Client: The target is a peptidoglycan binding-like domain-containing protein from Micromonosporaceae: MFRRLLRLGLTALLTVTTVGGAVAISSPAQAALPHCNGAGVYTSTWSGARGATAWIPAYVSSTINFNCLLIRGDHSSGVGELQRTLTGIYSRYLGPNGVDNDFGGYTQSALRSVQADIGISADGEYGPQTRDNLCWRWTGSDNSCIWLNNNH

My starting design is a 94-residue minibinder: SEEKRLLKEIEKILREAIKKVRKAKKEGKDARAKFIKIITRLVGKFKKKFPALRDELKEFFQKVAASGKSGEEQLEAFEKKLEELLEEAEELRQ

The two are predicted to dock like this:
Amino acid sequence: MFRRLLRLGLTALLTVTTVGGAVAISSPAQAALPHCNGAGVYTSTWSGARGATAWIPAYVSSTINFNCLLIRGDHSSGVGELQRTLTGIYSRYLGPNGVDNDFGGYTQSALRSVQADIGISADGEYGPQTRDNLCWRWTGSDNSCIWLNNNH
Amino acid sequence: SEEKRLLKEIEKILREAIKKVRKAKKEGKDARAKFIKIITRLVGKFKKKFPALRDELKEFFQKVAASGKSGEEQLEAFEKKLEELLEEAEELRQ
Repeated sequence: MFRRLLRLGLTALLTVTTVGGAVAISSPAQAALPHCNGAGVYTSTWSGARGATAWIPAYVSSTINFNCLLIRGDHSSGVGELQRTLTGIYSRYLGPNGVDNDFGGYTQSALRSVQADIGISADGEYGPQTRDNLCWRWTGSDNSCIWLNNNH
Repeated sequence: SEEKRLLKEIEKILREAIKKVRKAKKEGKDARAKFIKIITRLVGKFKKKFPALRDELKEFFQKVAASGKSGEEQLEAFEKKLEELLEEAEELRQ
């Protein structure tokens, strides 16, 4: 009985539901973030997918920073990696140019559609909330995807 | 009680997911793509309110993705997993 409640998450959810997740994804912190200028490699620690990789939009400087934004008008390889997941995993149409590294109207519409389907704010703008809720294309394959591990 | 209300919500979400999986199995086409679509949406529905169940489904997906199963075998395994979770929720609500 107790292990079943833990497995379904009812006990943990009932004790923690009002605190953690909603605060961690507040809009003001998003608005202060840099725009992604490229991409970095995430390596999965999920059981069954340990060592699998995905390219994630990033602000690349002396370090790789995945806390970054993409909005309409942005151009980078980070936009390209977002586009690859939107079309490869989520089967969204990206317009006649496909994956073109340009965050245009087709990419905005595709992103908004996926955000609605996965149950987050469907604003058509990429940030940490979207990053954490997308299943990212497994490198070189449209046959599987990985979520970022947010055990932290 | 609040616990029973939450279990009823989980059961509703799981029944809807099972219905979609069964429809995808009947259609027979694009089984892997349909599996990915259904489970990623289901994970989204559990995201904030039921984080342990969300993570269990993510882990299930990662294991099935690594297993070498065909898309049809993935849908079969997914249906079985969902039925187990539904039965568990119904049992706990009693």

How does it sit?

Consultant: Binder helices 2 and 3 meet the target around Trp147, while helix 1 covers target Leu10. Binder Arg41 forms a salt bridge with target Asp117. Every structure and outcome here is computed, not measured.

Client: Take Lys58 to Arg with Gln62 to Asp, in helix 3. Lys58 touches target Trp147; Gln62 touches target Trp46, Ala49 and Ile146 and hydrogen-bonds to the Cys145 backbone. Is binding weaker?

Consultant: Yes, predicted far weaker, with no reliable placement. A charge at 62 may suit those nonpolar neighbours poorly, though either mutation could be responsible.

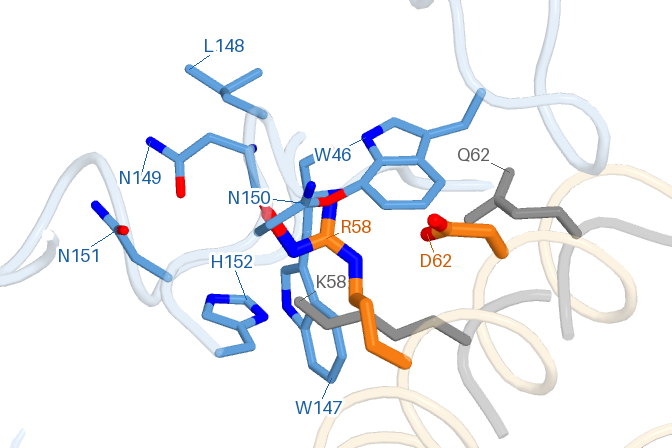
Gln62 to Asp and Lys58 to Arg near target Trp46 and Trp147, with old side chains gray, new ones orange and target residues blue. Only one of the repeated predictions is pictured each time, with dashes for its possible hydrogen bonds; the text counts only contacts that most of the models share.

Client: Leu92, in helix 4, has no settled contact. Is Leu92 to Glu better?

Consultant: No, predicted comparable. Glu reaches target Leu5, apparently adding little.

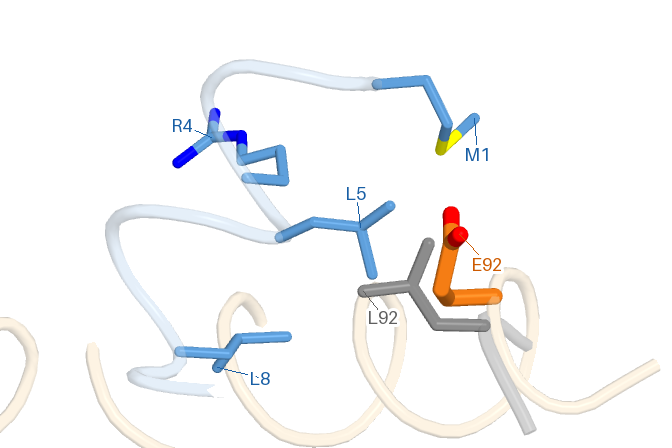
Leu92 to Glu near target Arg4 and Leu5.

Client: Ile36, in helix 2, grazes target Ile89, Asp142 and Asn143. Ile36 to Tyr: good idea or bad?

Consultant: Bad; predicted binding drops sharply. No convincing arrangement emerges, perhaps because the ring lacks room.

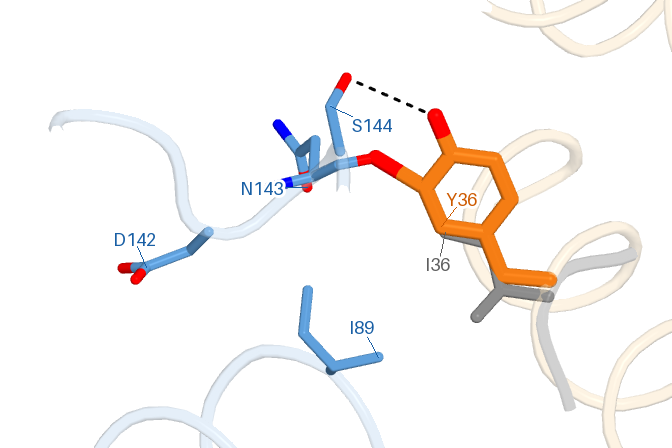
Ile36 to Tyr near target Ile89 and Asn143.

Client: Phe61 touches target Cys145 and Trp147, and Ala66 skims target Gly48. Is Phe61 to Tyr with Ala66 to Phe better, worse or the same?

Consultant: Predicted better, so this becomes the working design. Tyr61 keeps its contacts, adds target Cys135 and hydrogen-bonds to the Cys145 backbone. Phe66 nestles among target Ala49, Ala52, Trp138, Ser144 and Ile146. Both the bond and the buried ring may contribute.

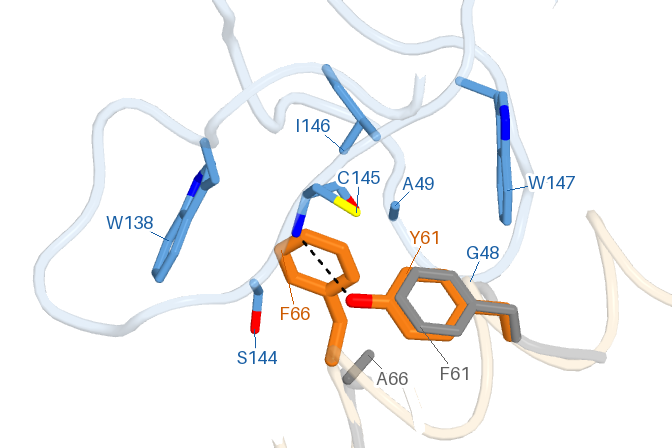
Ala66 to Phe and Phe61 to Tyr near target Trp138 and Cys145.

Client: Gln62 rests against target Trp46, Ala49 and Ile146. Does Gln62 to His improve affinity?

Consultant: Yes, predicted affinity improves, and it carries forward. His keeps those neighbours, adds target Trp147 and hydrogen-bonds to its backbone. A polar ring plausibly suits both jobs.

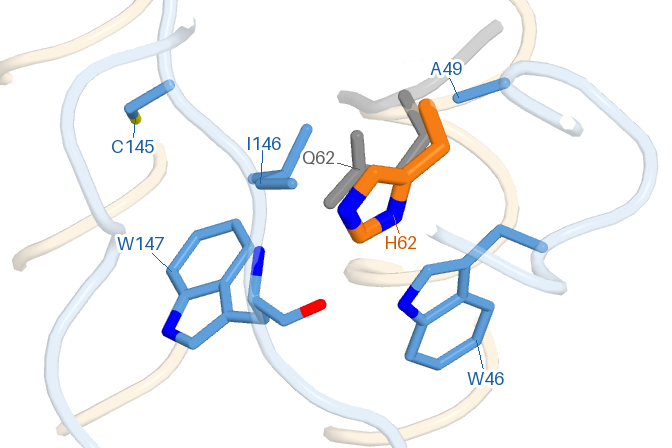
Gln62 to His near target Trp46 and Trp147.

Client: Binder Ile10, in helix 1, brushes target Leu10; Glu59 touches target Trp46. Does Ile10 to Leu with Glu59 to Asp bind less well?

Consultant: No, just as well, as modelled. The new leucine meets target Leu8 and Asp59 retains Trp46, consistent with conservative swaps.

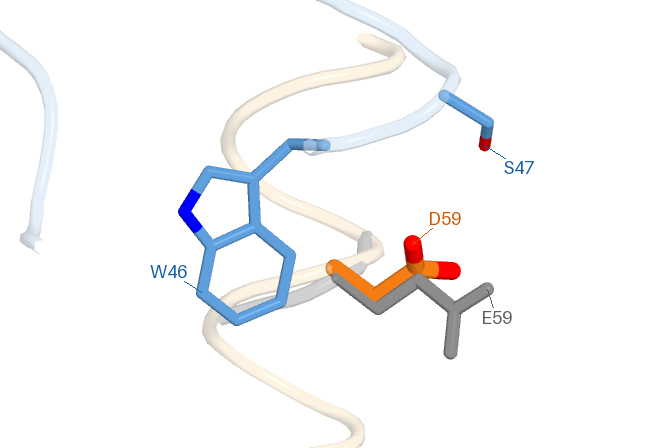
Glu59 to Asp near target Trp46 and Ser47.

Client: Phe66 fills the pocket by target Trp138 and Ile146. Might Phe66 to Tyr weaken binding?

Consultant: Yes, predicted binding is far weaker. Tyr hydrogen-bonds to the target's Cys145 backbone but loses Ile146. The hydroxyl probably disturbs a snug, largely nonpolar fit.

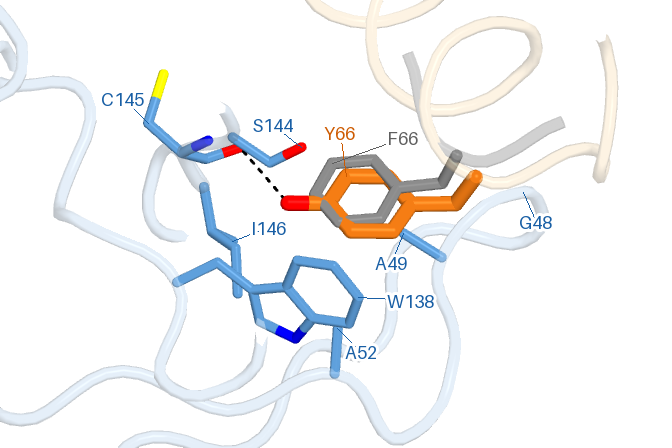
Phe66 to Tyr near target Trp138, Cys145 and Ile146.

Client: Loop residue Phe50 touches target Leu10, and Glu91 pairs with target Arg4. Is Phe50 to Glu with Glu91 to Arg the better binder?

Consultant: No, predicted comparable. The binder shifts, Glu50 has no lasting contact, and Arg91 approaches the like-charged target Arg3. The old contacts seem dispensable.

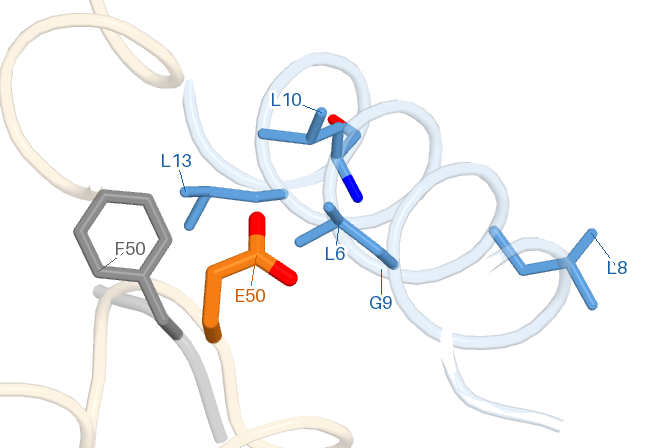
Phe50 to Glu near target Leu10.

Client: Glu3 touches target Leu14; Glu88 forms salt bridges with target Arg4 and Arg7. Glu3 to Gln with Glu88 to Lys: good idea or bad?

Consultant: Neither; predicted binding holds steady. Gln3 comes free and Lys88 meets target Leu10 as the binder resettles, suggesting an adaptable region.

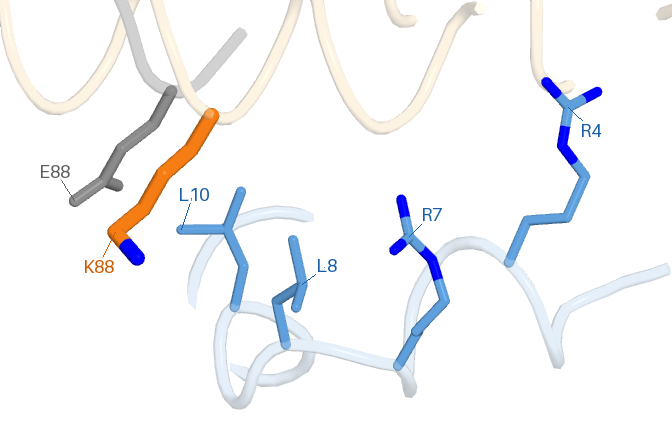
Glu88 to Lys near target Arg4, Arg7 and Leu10.

Client: Glu2 has no stable partner, while Glu59 leans on target Trp46. How does Glu2 to Gly with Glu59 to Asn compare with the working design?

Consultant: The same, by prediction. Gly2 stays free and Asn59 keeps Trp46, so that contact apparently needs no charge.

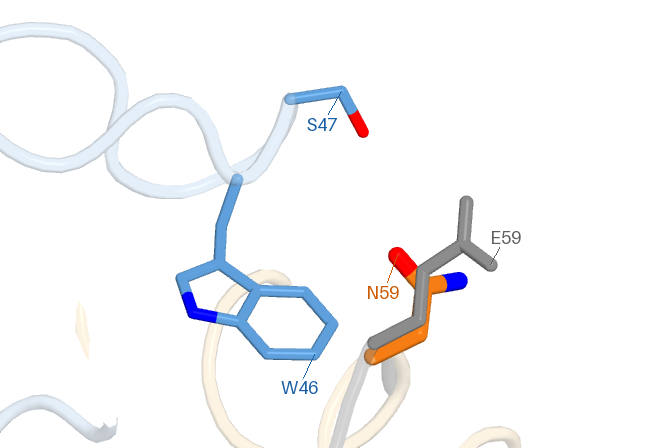
Glu59 to Asn near target Trp46 and Ser47.

Client: In helix 2, Arg32 touches target Asn143, and Lys49 now has no regular contact. Does Arg32 to Glu with Lys49 to Arg give better affinity?

Consultant: Yes, better predicted affinity, and both join the working design. Glu32 keeps Asn143, and Arg49 grazes target Gly9. Binder Ile36 gains target Cys145, and binder Ala65's backbone hydrogen-bonds to target Ser144. Closer seating may explain the gain, but neither mutation can be credited alone.

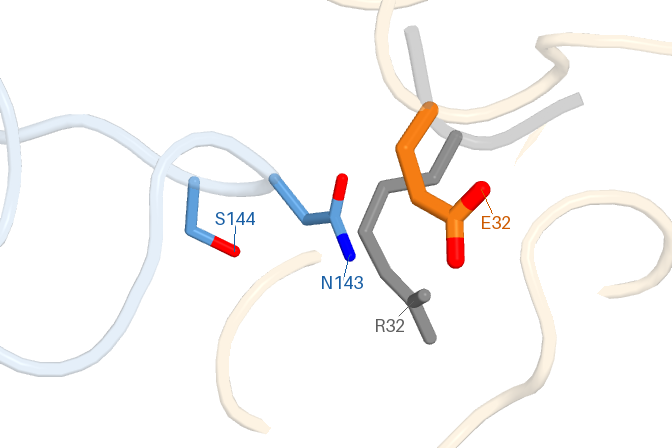
Arg32 to Glu near target Asn143 and Ser144.

Client: Thr40, in helix 2, lies against target Tyr90 and Trp147. Does the Thr40 to Leu mutant bind less well?

Consultant: Yes, less well in the prediction. Leu adds target Cys135, but binder Glu32, Ile36 and Ala65 lose contacts along target Asn143 to Cys145. Extra bulk may nudge that loop away.

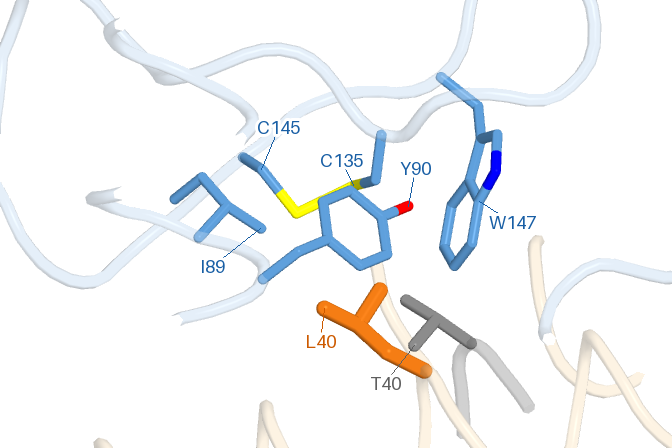
Thr40 to Leu near target Tyr90, Cys135 and Trp147.

Client: Binder Ala52, early in helix 3, touches target Leu8. Would Ala52 to Asp make a weaker binder?

Consultant: Not weaker, just equivalent, as computed. Asp meets target Gly9, perhaps leaving its charge in water.

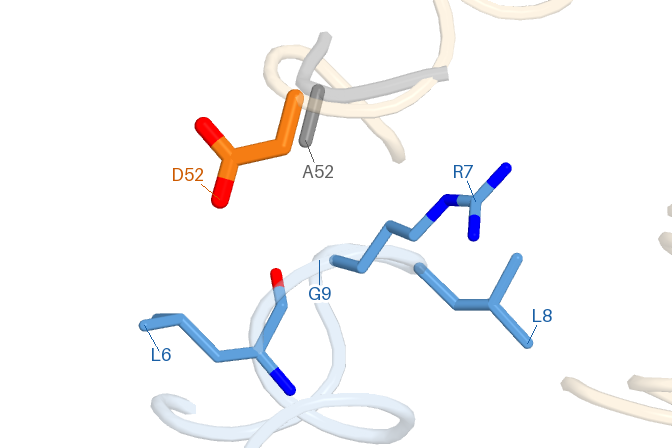
Binder Ala52 to Asp near target Leu8 and Gly9.

Client: Lys47 contacts target Ile120 and Asn133, and Leu92 now touches target Leu5. Is Lys47 to Thr with Leu92 to Glu predicted better?

Consultant: No, predicted comparable. The shorter Thr47 only skims its neighbours, while Glu92 touches target Leu6 and forms a salt bridge with target Arg3. Gains and losses may cancel.

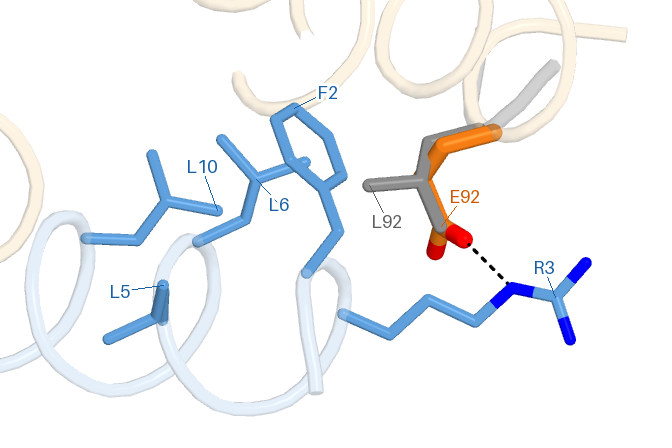
Leu92 to Glu near target Arg3 and Leu6.

Client: Thr40 and Val43 both touch target Trp147, and Thr40 also meets target Tyr90. Thr40 to Trp with Val43 to Glu: good idea or bad?

Consultant: Bad; expected binding drops. Trp40 adds target Asp117 and Ile118, and Glu43 stays against Trp147. Bulk at 40 or charge beside the target's ring could be responsible.

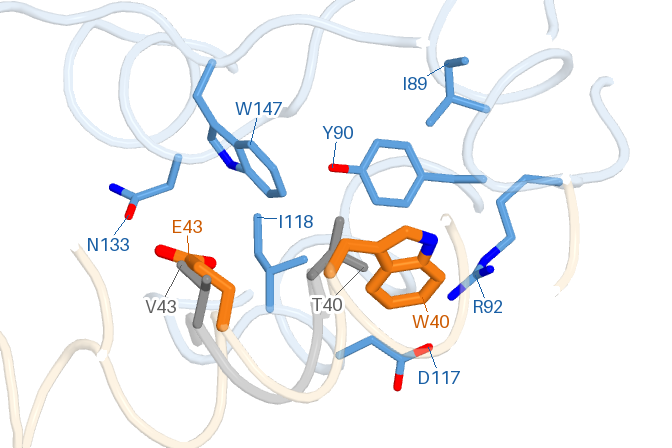
Thr40 to Trp and Val43 to Glu near target Tyr90 and Trp147.

Client: Lys12, in helix 1, has no persistent contact; Leu92 touches target Leu5. Is Lys12 to Glu with Leu92 to Glu better, worse or the same?

Consultant: Predicted the same. Glu12 stays free, and Glu92 again pairs with target Arg3, a bridge that seems worth little.

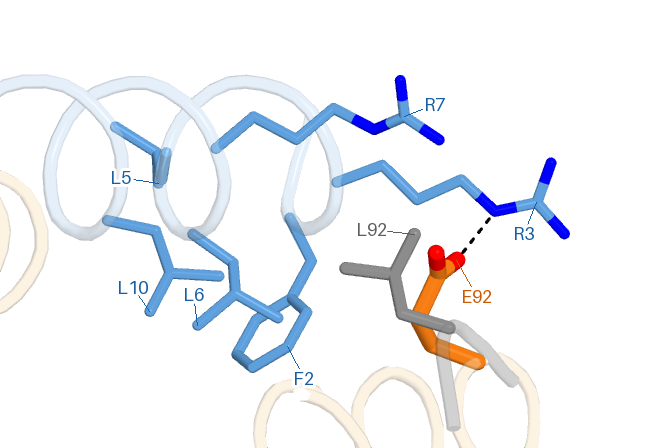
Leu92 to Glu near target Arg3 and Leu5.

Client: Tyr61 and His62 both touch target Trp147 and hydrogen-bond to the target backbone. Does Tyr61 to Arg with His62 to Phe improve affinity?

Consultant: No, predicted affinity is far poorer, with no dependable binding arrangement. Arg gives up an aromatic ring and Phe's side chain cannot hydrogen-bond; either loss could matter.

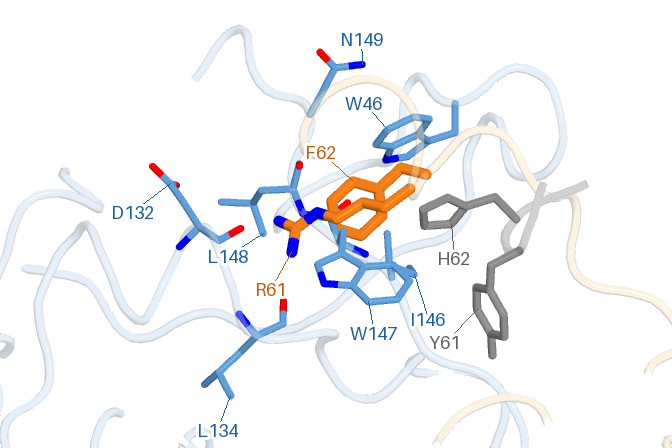
His62 to Phe and Tyr61 to Arg, laid onto the earlier design's pose, near target Trp46 and Trp147.

Client: Ile39, in helix 2, hardly reaches target Trp147. Does Ile39 to Leu bind less well?

Consultant: Yes, it is predicted to bind less well. Leu makes fuller contact with Trp147, so the contacts don't explain the loss.

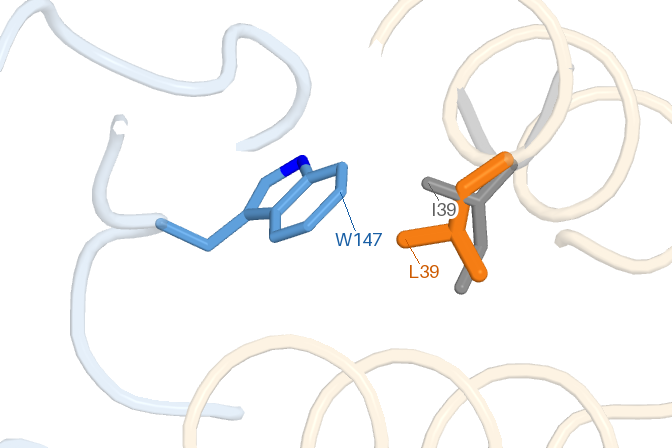
Ile39 to Leu near target Trp147.

Client: Which design comes out best overall?

Consultant: The one carrying Arg32 to Glu, Lys49 to Arg, Phe61 to Tyr, Gln62 to His and Ala66 to Phe. It is predicted to bind far better than the start, with a confidently modelled interface: SEEKRLLKEIEKILREAIKKVRKAKKEGKDAEAKFIKIITRLVGKFKKRFPALRDELKEFYHKVAFSGKSGEEQLEAFEKKLEELLEEAEELRQ

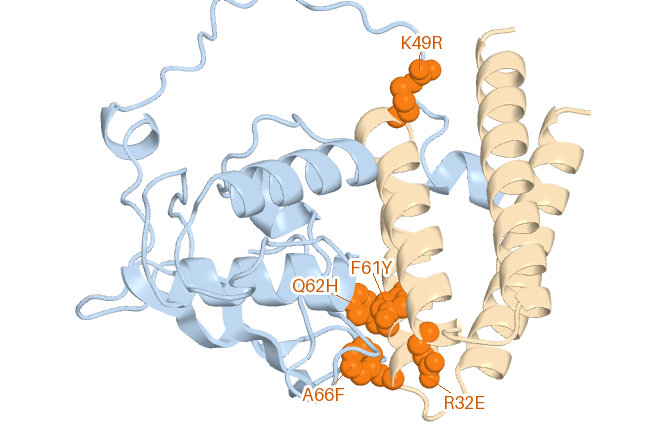
The final complex, target pale blue and binder pale orange, with side chains that differ from the start as orange spheres.

Client: What does this target want from a binder?

Consultant: The predictions favor a close fit along target Asn143 to Trp147. On binder helix 3, that means rings that hydrogen-bond to the target backbone, Tyr61 and His62, and a nonpolar Phe66 by target Trp138. On helix 2, they favor keeping Ile36, Ile39 and the compact Thr40 and Val43, with Glu32 and Arg49 supported only as a pair.

They disfavor Tyr at 36 or 66 and Leu at 39 or 40. Charges at 43, 61 and 62 also look risky, although each comes with a second mutation. Contacts with the target's N-terminal stretch, salt bridges included, can mostly change with little predicted effect.